Researcher: A histidine on one of the target's strands marks this site, next to a stretch of helices. The target is a zinc finger CHC2-type domain-containing protein from a Planctomycetota bacterium, possibly just one domain of it, and the binder is a nanobody.

Target: MPGVDFDLLRSEITMQQVLDEIGFRATHRDGDQLRGPCQVHGSTSPHSRACSVNLREGRYYCHKCKSHGNQLELYAAVKNTTVYQAAVDLCHALGRDVPWITRW

Starting nanobody: QVQLQESGGGLVMTGGSLRLSCAVSGRTLSISFVAWFRQAPGKEREFVSGMDLYGGNTYSADSVKDRFTISRDKTKNTVYLQMNSLKPEDTAVYYCAAAESGLAYRYLNEDNYMYWGQGTQVTVSS

Here is the predicted structure of the unmutated complex.
Amino acid sequence: MPGVDFDLLRSEITMQQVLDEIGFRATHRDGDQLRGPCQVHGSTSPHSRACSVNLREGRYYCHKCKSHGNQLELYAAVKNTTVYQAAVDLCHALGRDVPWITRW
Amino acid sequence: QVQLQESGGGLVMTGGSLRLSCAVSGRTLSISFVAWFRQAPGKEREFVSGMDLYGGNTYSADSVKDRFTISRDKTKNTVYLQMNSLKPEDTAVYYCAAAESGLAYRYLNEDNYMYWGQGTQVTVSS
């Protein structure tokens, strides 16, 4: 399989775009810091604040299941797929070309 | 940006040892998992050994678990692969790879690693 330019996608696909694609609903907001239900382990309460998201840094951390990473890894974890496939799927969902590169 | 640079490869006799190094630079605090993969000519790249940098848990492929040990030096942002009792079938290009996620049970699949080094050649001769 061809490679994907992850550095480009990490800079061009925002955490907010990923949150919109997975249907994240913040239950608390303080500037760039959001809290809400975790979609990786599946919070049972719509009022849960288990998942922390930092919009500026593009990172998440669930305080219950300990899932964490950047916005591409969040999409992969929520969709139960690889970060490679998540990058491809996000590009398609956002209507942009996949930035293919030669692997190694 | 995260940069990975492997070193320590070379030519060694069957039964010998090598220690590979993977130096991690850039946004090093964002990295949660580091692994070694290898690719022999004409074969698919395969997982060798990996380490969860938060808990320190390590994982190794069955074919190497008694001979290879992964470790880290936090002060140098470097992960090592100590390879003992080397065999001709260990001949490959060895790659360091990293993820910002802990990967849980998904560390075997190379498609979960966003960052890769250029590779270092290990050749084991008879």
């Amino acid at each position: 399989m061809p490679g994907v330019d992850f550095d480009l996608l990490r800079s061009e696909i925002t955490m907010q775009q990923v949150l919109d694609e997975i249907g994240f609903r913040a239950t608390h907001r303080d500037g760039d810091q959001l809290r809400g239900p975790c979609q990786v382990h599946g919070s049972t309460s719509p009022h849960s604040r288990a998942c922390s998201v930092n919009l500026r840094e593009g990172r998440y951390y669930c305080h219950k299941c300990k899932s964490h990473g950047n916005q591409l890894e969040l999409y992969a974890a929520v969709k139960n797929t690889t970060v490679y496939q998540a990058a491809v799927d996000l590009c398609h969902a956002l209507g942009r070309d996949v930035p293919w590169i030669t692997r190694w | 940006q995260v940069q990975l640079q492997e070193s320590g490869g070379g030519l060694v006799m069957t039964g010998g040892s090598l220690r590979l190094s993977c130096a991690v630079s850039g946004r090093t605090l964002s990295i949660s998992f580091v692994a070694w993969f290898r690719q022999a000519p004409g074969k698919e790249r395969e997982f060798v050994s990996g380490m969860d940098l938060y808990g320190g848990n390590t994982y190794s492929a069955d074919s190497v678990k008694d001979r290879f040990t992964i470790s880290r030096d936090k002060t140098k942002n470097t992960v090592y692969l100590q390879m003992n009792s080397l065999k001709p079938e260990d001949t490959a290009v060895y790659y360091c790879a990293a993820a910002e996620s802990g990967l849980a049970y998904r560390y075997l699949n190379e498609d979960n690693y966003m960052y890769w080094g250029q590779g270092t050649q290990v050749t084991v001769s008879s």

Modeller: All structures and binding effects here are computed predictions, not measurements. Numbering runs sequentially along each chain, without an antibody scheme. The nanobody binds mostly through CDR3, while its CDR1 meets that histidine, His68. Each variant is compared with the template, the best design so far.

Researcher: How would you classify the effect of M114E on binding?

Modeller: Predicted binding is greatly decreased. In CDR3, Met114 nestles against the target's Phe6, Arg10, Glu73 and Val83, whereas the glutamate variant finds no reliable binding position. A charge probably suits this partly hydrophobic patch poorly, especially beside Glu73.

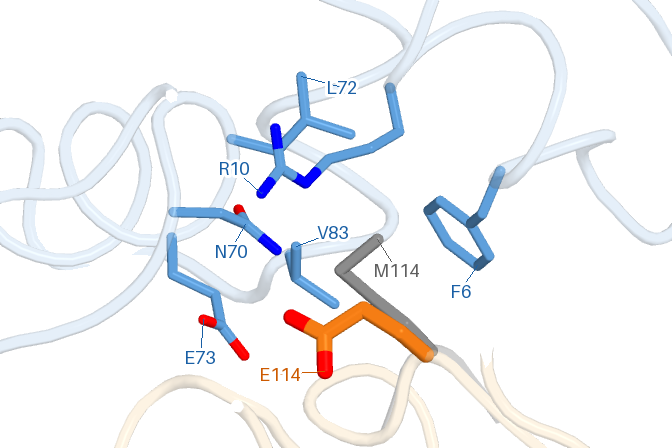
M114E overlaid on the template's pose near the target's Phe6, Arg10, Glu73 and Val83, with the old side chain gray, the new one orange and target residues blue. Dashes in these pictures mark polar contacts in a single prediction; the text goes by what most predictions agree on, which may be fewer bonds.

Researcher: Is G102F+R106G an upgrade or a downgrade?

Modeller: A large predicted downgrade. In CDR3, Gly102 grazes the target's His68, and Arg106 hydrogen-bonds to the backbone of its Thr81. The variant cannot be placed with confidence. Added bulk or the missing arginine could be responsible.

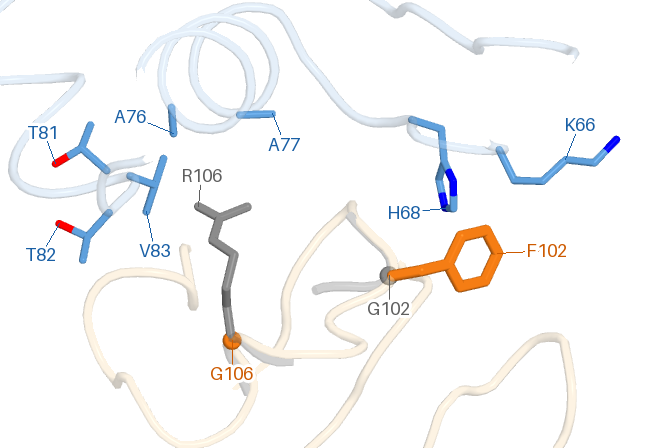
G102F+R106G overlaid on the template's pose near the target's Lys66, His68 and Thr81.

Researcher: Does N109Y make the binder stickier?

Modeller: No, far less sticky in the model, with no dependable pose. Asn109 in CDR3 only brushes the target's Thr82, so its contacts don't explain the loss.

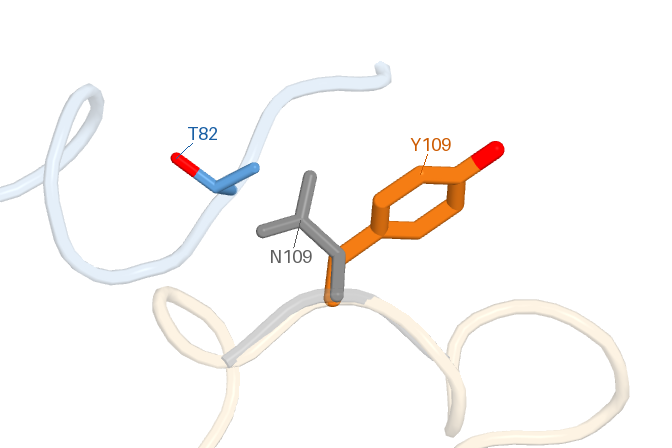
N109Y overlaid on the template's pose beside the target's Thr82.

Researcher: Could S30G+G102N give a tighter hold?

Modeller: Yes, a tighter hold is predicted. Position 30 in CDR1 skims the target's Arg59 before and after. Where Gly102 hardly reached His68, Asn102 rests against it and hydrogen-bonds to the backbone of the target's Lys66. A small amide plausibly suits that strand, though neither mutation is tested alone. Both enter the template.

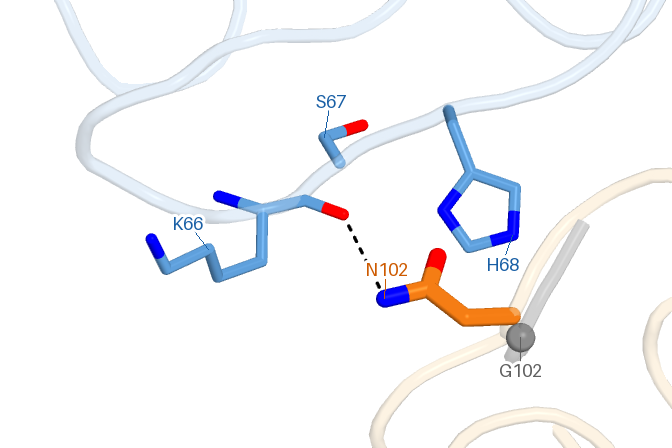
G102N beside the target's Lys66, Ser67 and His68.

Researcher: What's Y54W likely to do to binding?

Modeller: Next to nothing, by the prediction. Tyr54 in CDR2 leans on the target's His68, and tryptophan keeps that contact while also reaching its Tyr61. The extra contact brings no clear gain, so tyrosine stays.

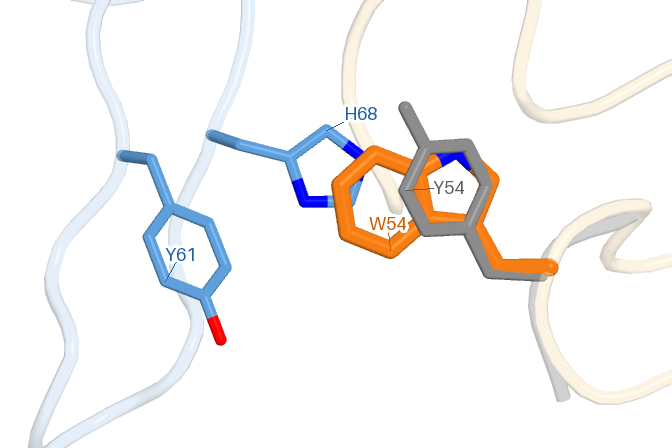
Y54W beside the target's Tyr61 and His68.

Researcher: Does R27H+N109Q increase binding, decrease it or leave it unchanged?

Modeller: Computed binding decreases sharply. Arg27 in CDR1 sits near the target's like-charged Arg10, while histidine makes no lasting contact. Gln109 brushes the target's Thr82 as asparagine did. Easing a repulsion should help, so the contacts don't account for this. Both variants that alter Asn109 fare badly, perhaps because it shapes the loop.

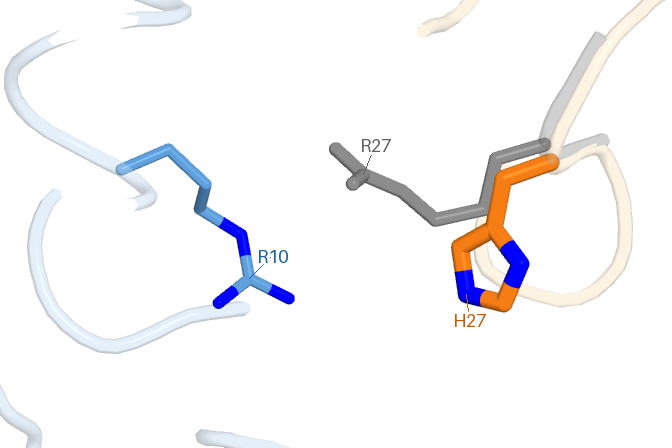
R27H near the target's Arg10.

Researcher: Would R106K be an upgrade or a downgrade?

Modeller: A predicted upgrade. In this template, Arg106 just grazes the target's Ala77. Lysine lightly touches its Ala76, Asn80 and Thr81, and the binder's Arg27 gains a hydrogen bond to the backbone of the target's Glu57. The slimmer positive side chain may let the binder settle better, although such faint contacts are thin evidence. Lys106 is carried forward.

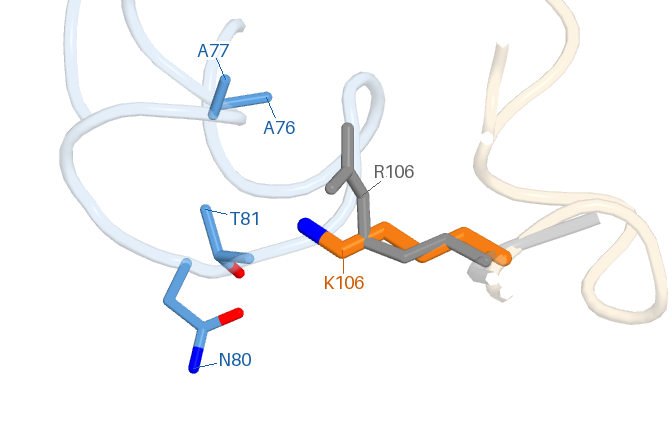
R106K among the target's Ala76, Ala77, Asn80 and Thr81.

Researcher: Is the binder stickier with N112E?

Modeller: No, it is expected to be much less sticky, and its placement becomes uncertain. Asn112 in CDR3 lies against the target's Thr82 and hydrogen-bonds to the backbone of its Val83. Glutamate is longer and lacks the amide's hydrogen-bond donor, which could spoil that fit.

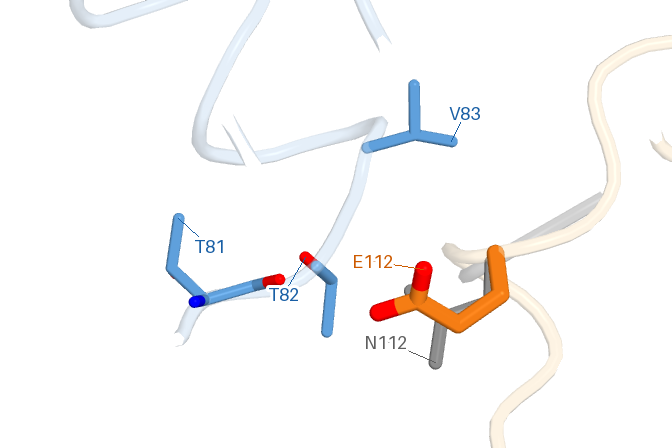
N112E overlaid on the template's pose near the target's Thr81, Thr82 and Val83.

Researcher: Could K106Y tighten the hold?

Modeller: No, the modelled hold is far looser. Of lysine's light contacts with the target's Ala76, Asn80 and Thr81, tyrosine keeps only Asn80. The binder's Glu110 also loses a salt bridge to the target's Arg103. A rigid, uncharged ring may fit here less well than a flexible lysine.

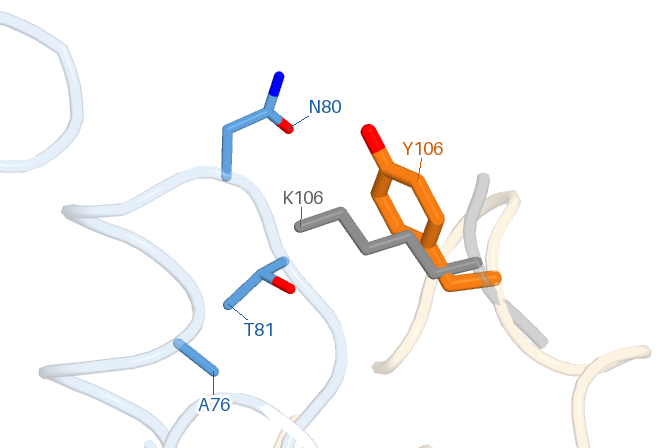
K106Y near the target's Ala76, Asn80 and Thr81.

Researcher: What is D111L likely to do?

Modeller: Likely enhance binding, the model says. Asp111 in CDR3 lies against the target's Thr82 and Tyr84, pairs backbone to backbone with its Val83 and Tyr84, and forms a salt bridge with its Arg103. Leucine keeps the packing and pairing and also reaches the target's Met1. Both Asp111's and Glu110's bridges to Arg103 disappear, so nonpolar contact seems worth more here. Leu111 joins the template.

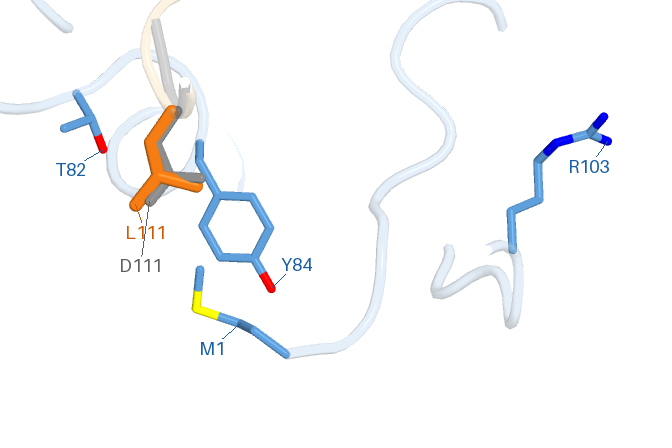
D111L among the target's Met1, Thr82, Tyr84 and Arg103.

Researcher: How do you classify G30D+L111I?

Modeller: As a large decrease in predicted binding, without a trustworthy pose. Gly30 only skims the target's Arg59, while Leu111 fits against its Met1, Thr82 and Tyr84. Isoleucine branches nearer the backbone and might disturb the pairing, or aspartate might reshape CDR1. This variant can't separate the two.

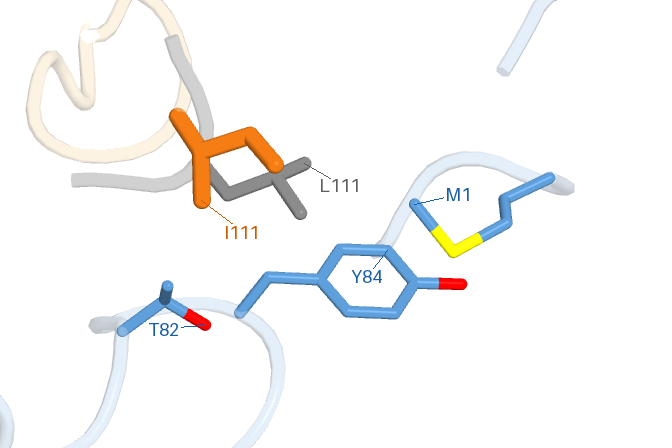
L111I overlaid on the template's pose near the target's Met1, Thr82 and Tyr84.

Researcher: Upgrade or downgrade for S32E+E100V?

Modeller: A steep computed downgrade, with no settled binding position. Ser32 in CDR1 touches and hydrogen-bonds to the target's His68. Glu100 in CDR3 forms salt bridges with the target's Arg10 and Arg59 and a hydrogen bond with its Asn70. Valine's side chain can form none of these bonds, and glutamate may crowd His68, so either mutation could do the damage.

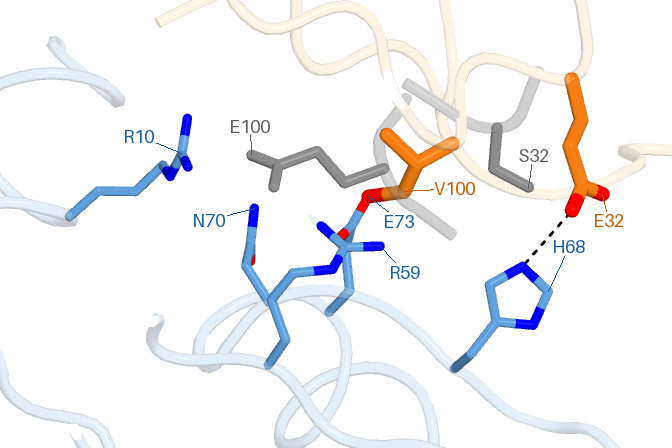
S32E+E100V overlaid on the template's pose near the target's Arg10, Arg59, His68 and Asn70.

Researcher: Does L111E make it stickier?

Modeller: No, less sticky by the prediction. Glutamate retains leucine's backbone pairing and its contacts with the target's Met1, Thr82 and Tyr84, even adding a hydrogen bond to Thr82. That bond probably fails to repay the cost of shielding a charge from water, consistent with leucine also beating aspartate.

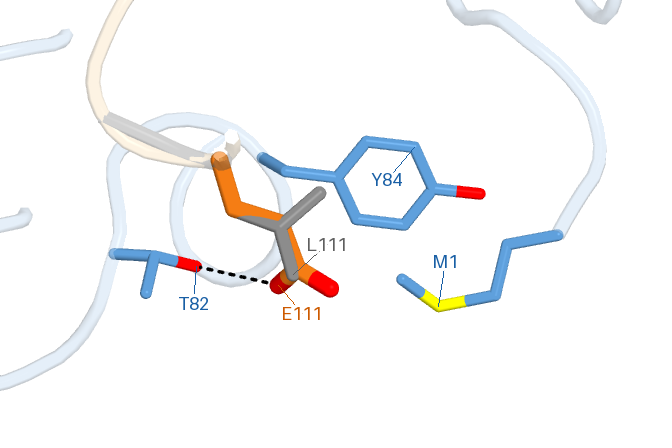
L111E beside the target's Met1, Thr82 and Tyr84.

Researcher: Might M114A give a tighter hold?

Modeller: No, a much looser one is predicted. Met114 now touches the target's Phe6, Arg10, Asn70, Leu72, Glu73 and Val83, and alanine reaches only Phe6. Taken with the glutamate variant, this suggests the pocket needs both length and nonpolar character.

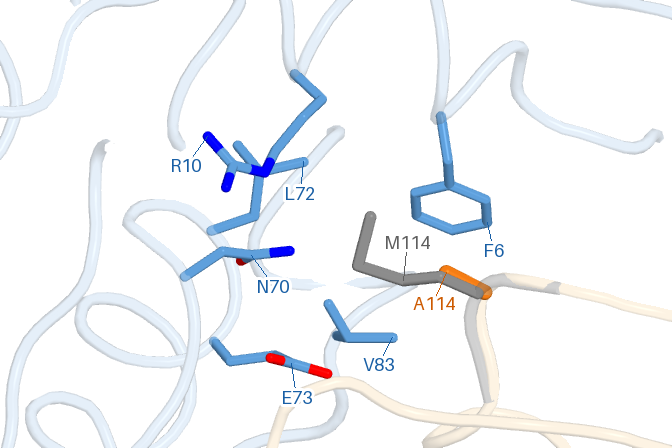
M114A among the target's Phe6, Arg10, Asn70, Leu72, Glu73 and Val83.

Researcher: With Leu111 in the template, what's K106Y likely to do?

Modeller: Likely diminish binding, according to the model. Here Lys106 hydrogen-bonds to the backbone of the target's Thr81, and tyrosine trades that for a bond to its Asn80. Tyrosine trails lysine in both templates, again suggesting that a flexible, positive side chain suits this spot.

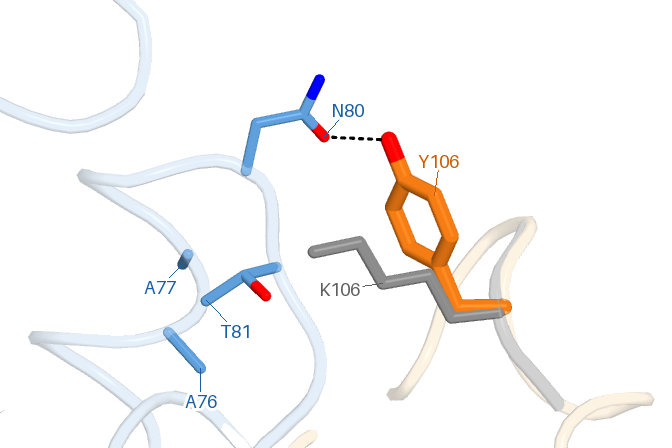
K106Y near the target's Ala76, Ala77, Asn80 and Thr81.

Researcher: Is binding increased, decreased or unchanged with R27I+L111K?

Modeller: Decreased, as computed. Arg27 sits near the target's Arg10, whereas isoleucine has no persistent contact. Lys111 preserves the backbone pairing and still meets the target's Met1, Thr82 and Tyr84. A charge at 111 may again be unwelcome, but losing Arg27 could also matter.

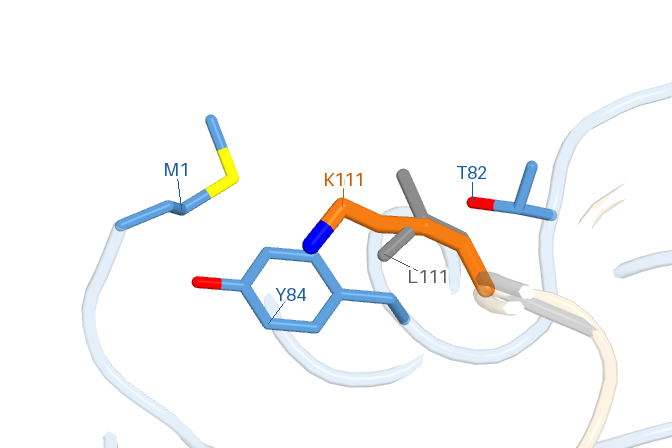
L111K beside the target's Met1, Thr82 and Tyr84.

Researcher: Which design comes out best overall?

Modeller: The one carrying S30G+G102N+R106K+D111L. It is predicted to bind far better than the start, with a confidently modelled interface.

Final nanobody: QVQLQESGGGLVMTGGSLRLSCAVSGRTLGISFVAWFRQAPGKEREFVSGMDLYGGNTYSADSVKDRFTISRDKTKNTVYLQMNSLKPEDTAVYYCAAAESNLAYKYLNELNYMYWGQGTQVTVSS

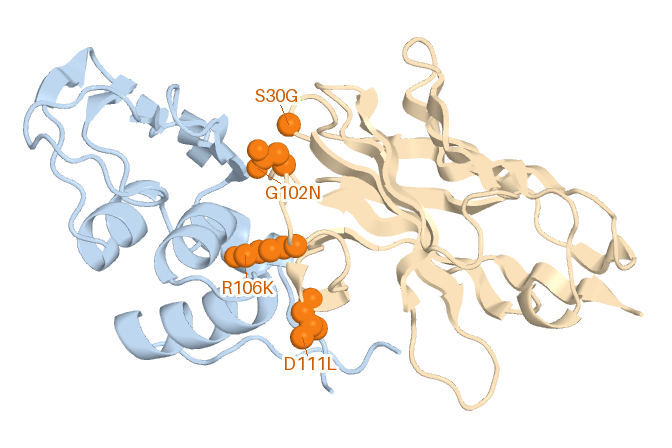
The final complex, with the target pale blue, the binder pale orange and side chains that differ from the start as orange spheres.

Researcher: So what does this target want from a binder?

Modeller: The predictions favor an interface carried by CDR3. They prefer a long, nonpolar Met114 in the pocket around the target's Phe6, Leu72 and Val83, and Leu111 against its Met1 and Tyr84 with the backbone pairing intact. Next door, the short amide of Asn112 bonds to the target's backbone, as does Lys106, which outperforms arginine and tyrosine.

They also support an acidic Glu100 between the target's Arg10 and Arg59, and small polar Ser32 and Asn102 around its His68, though these positions only ever change alongside others. Either tyrosine or tryptophan serves at binder position 54.

They argue against an acid at 111, 112 or 114, shrinking Met114, and a ring at 106. Replacing Asn109 or Arg27 also looks risky, although their contacts don't reveal why.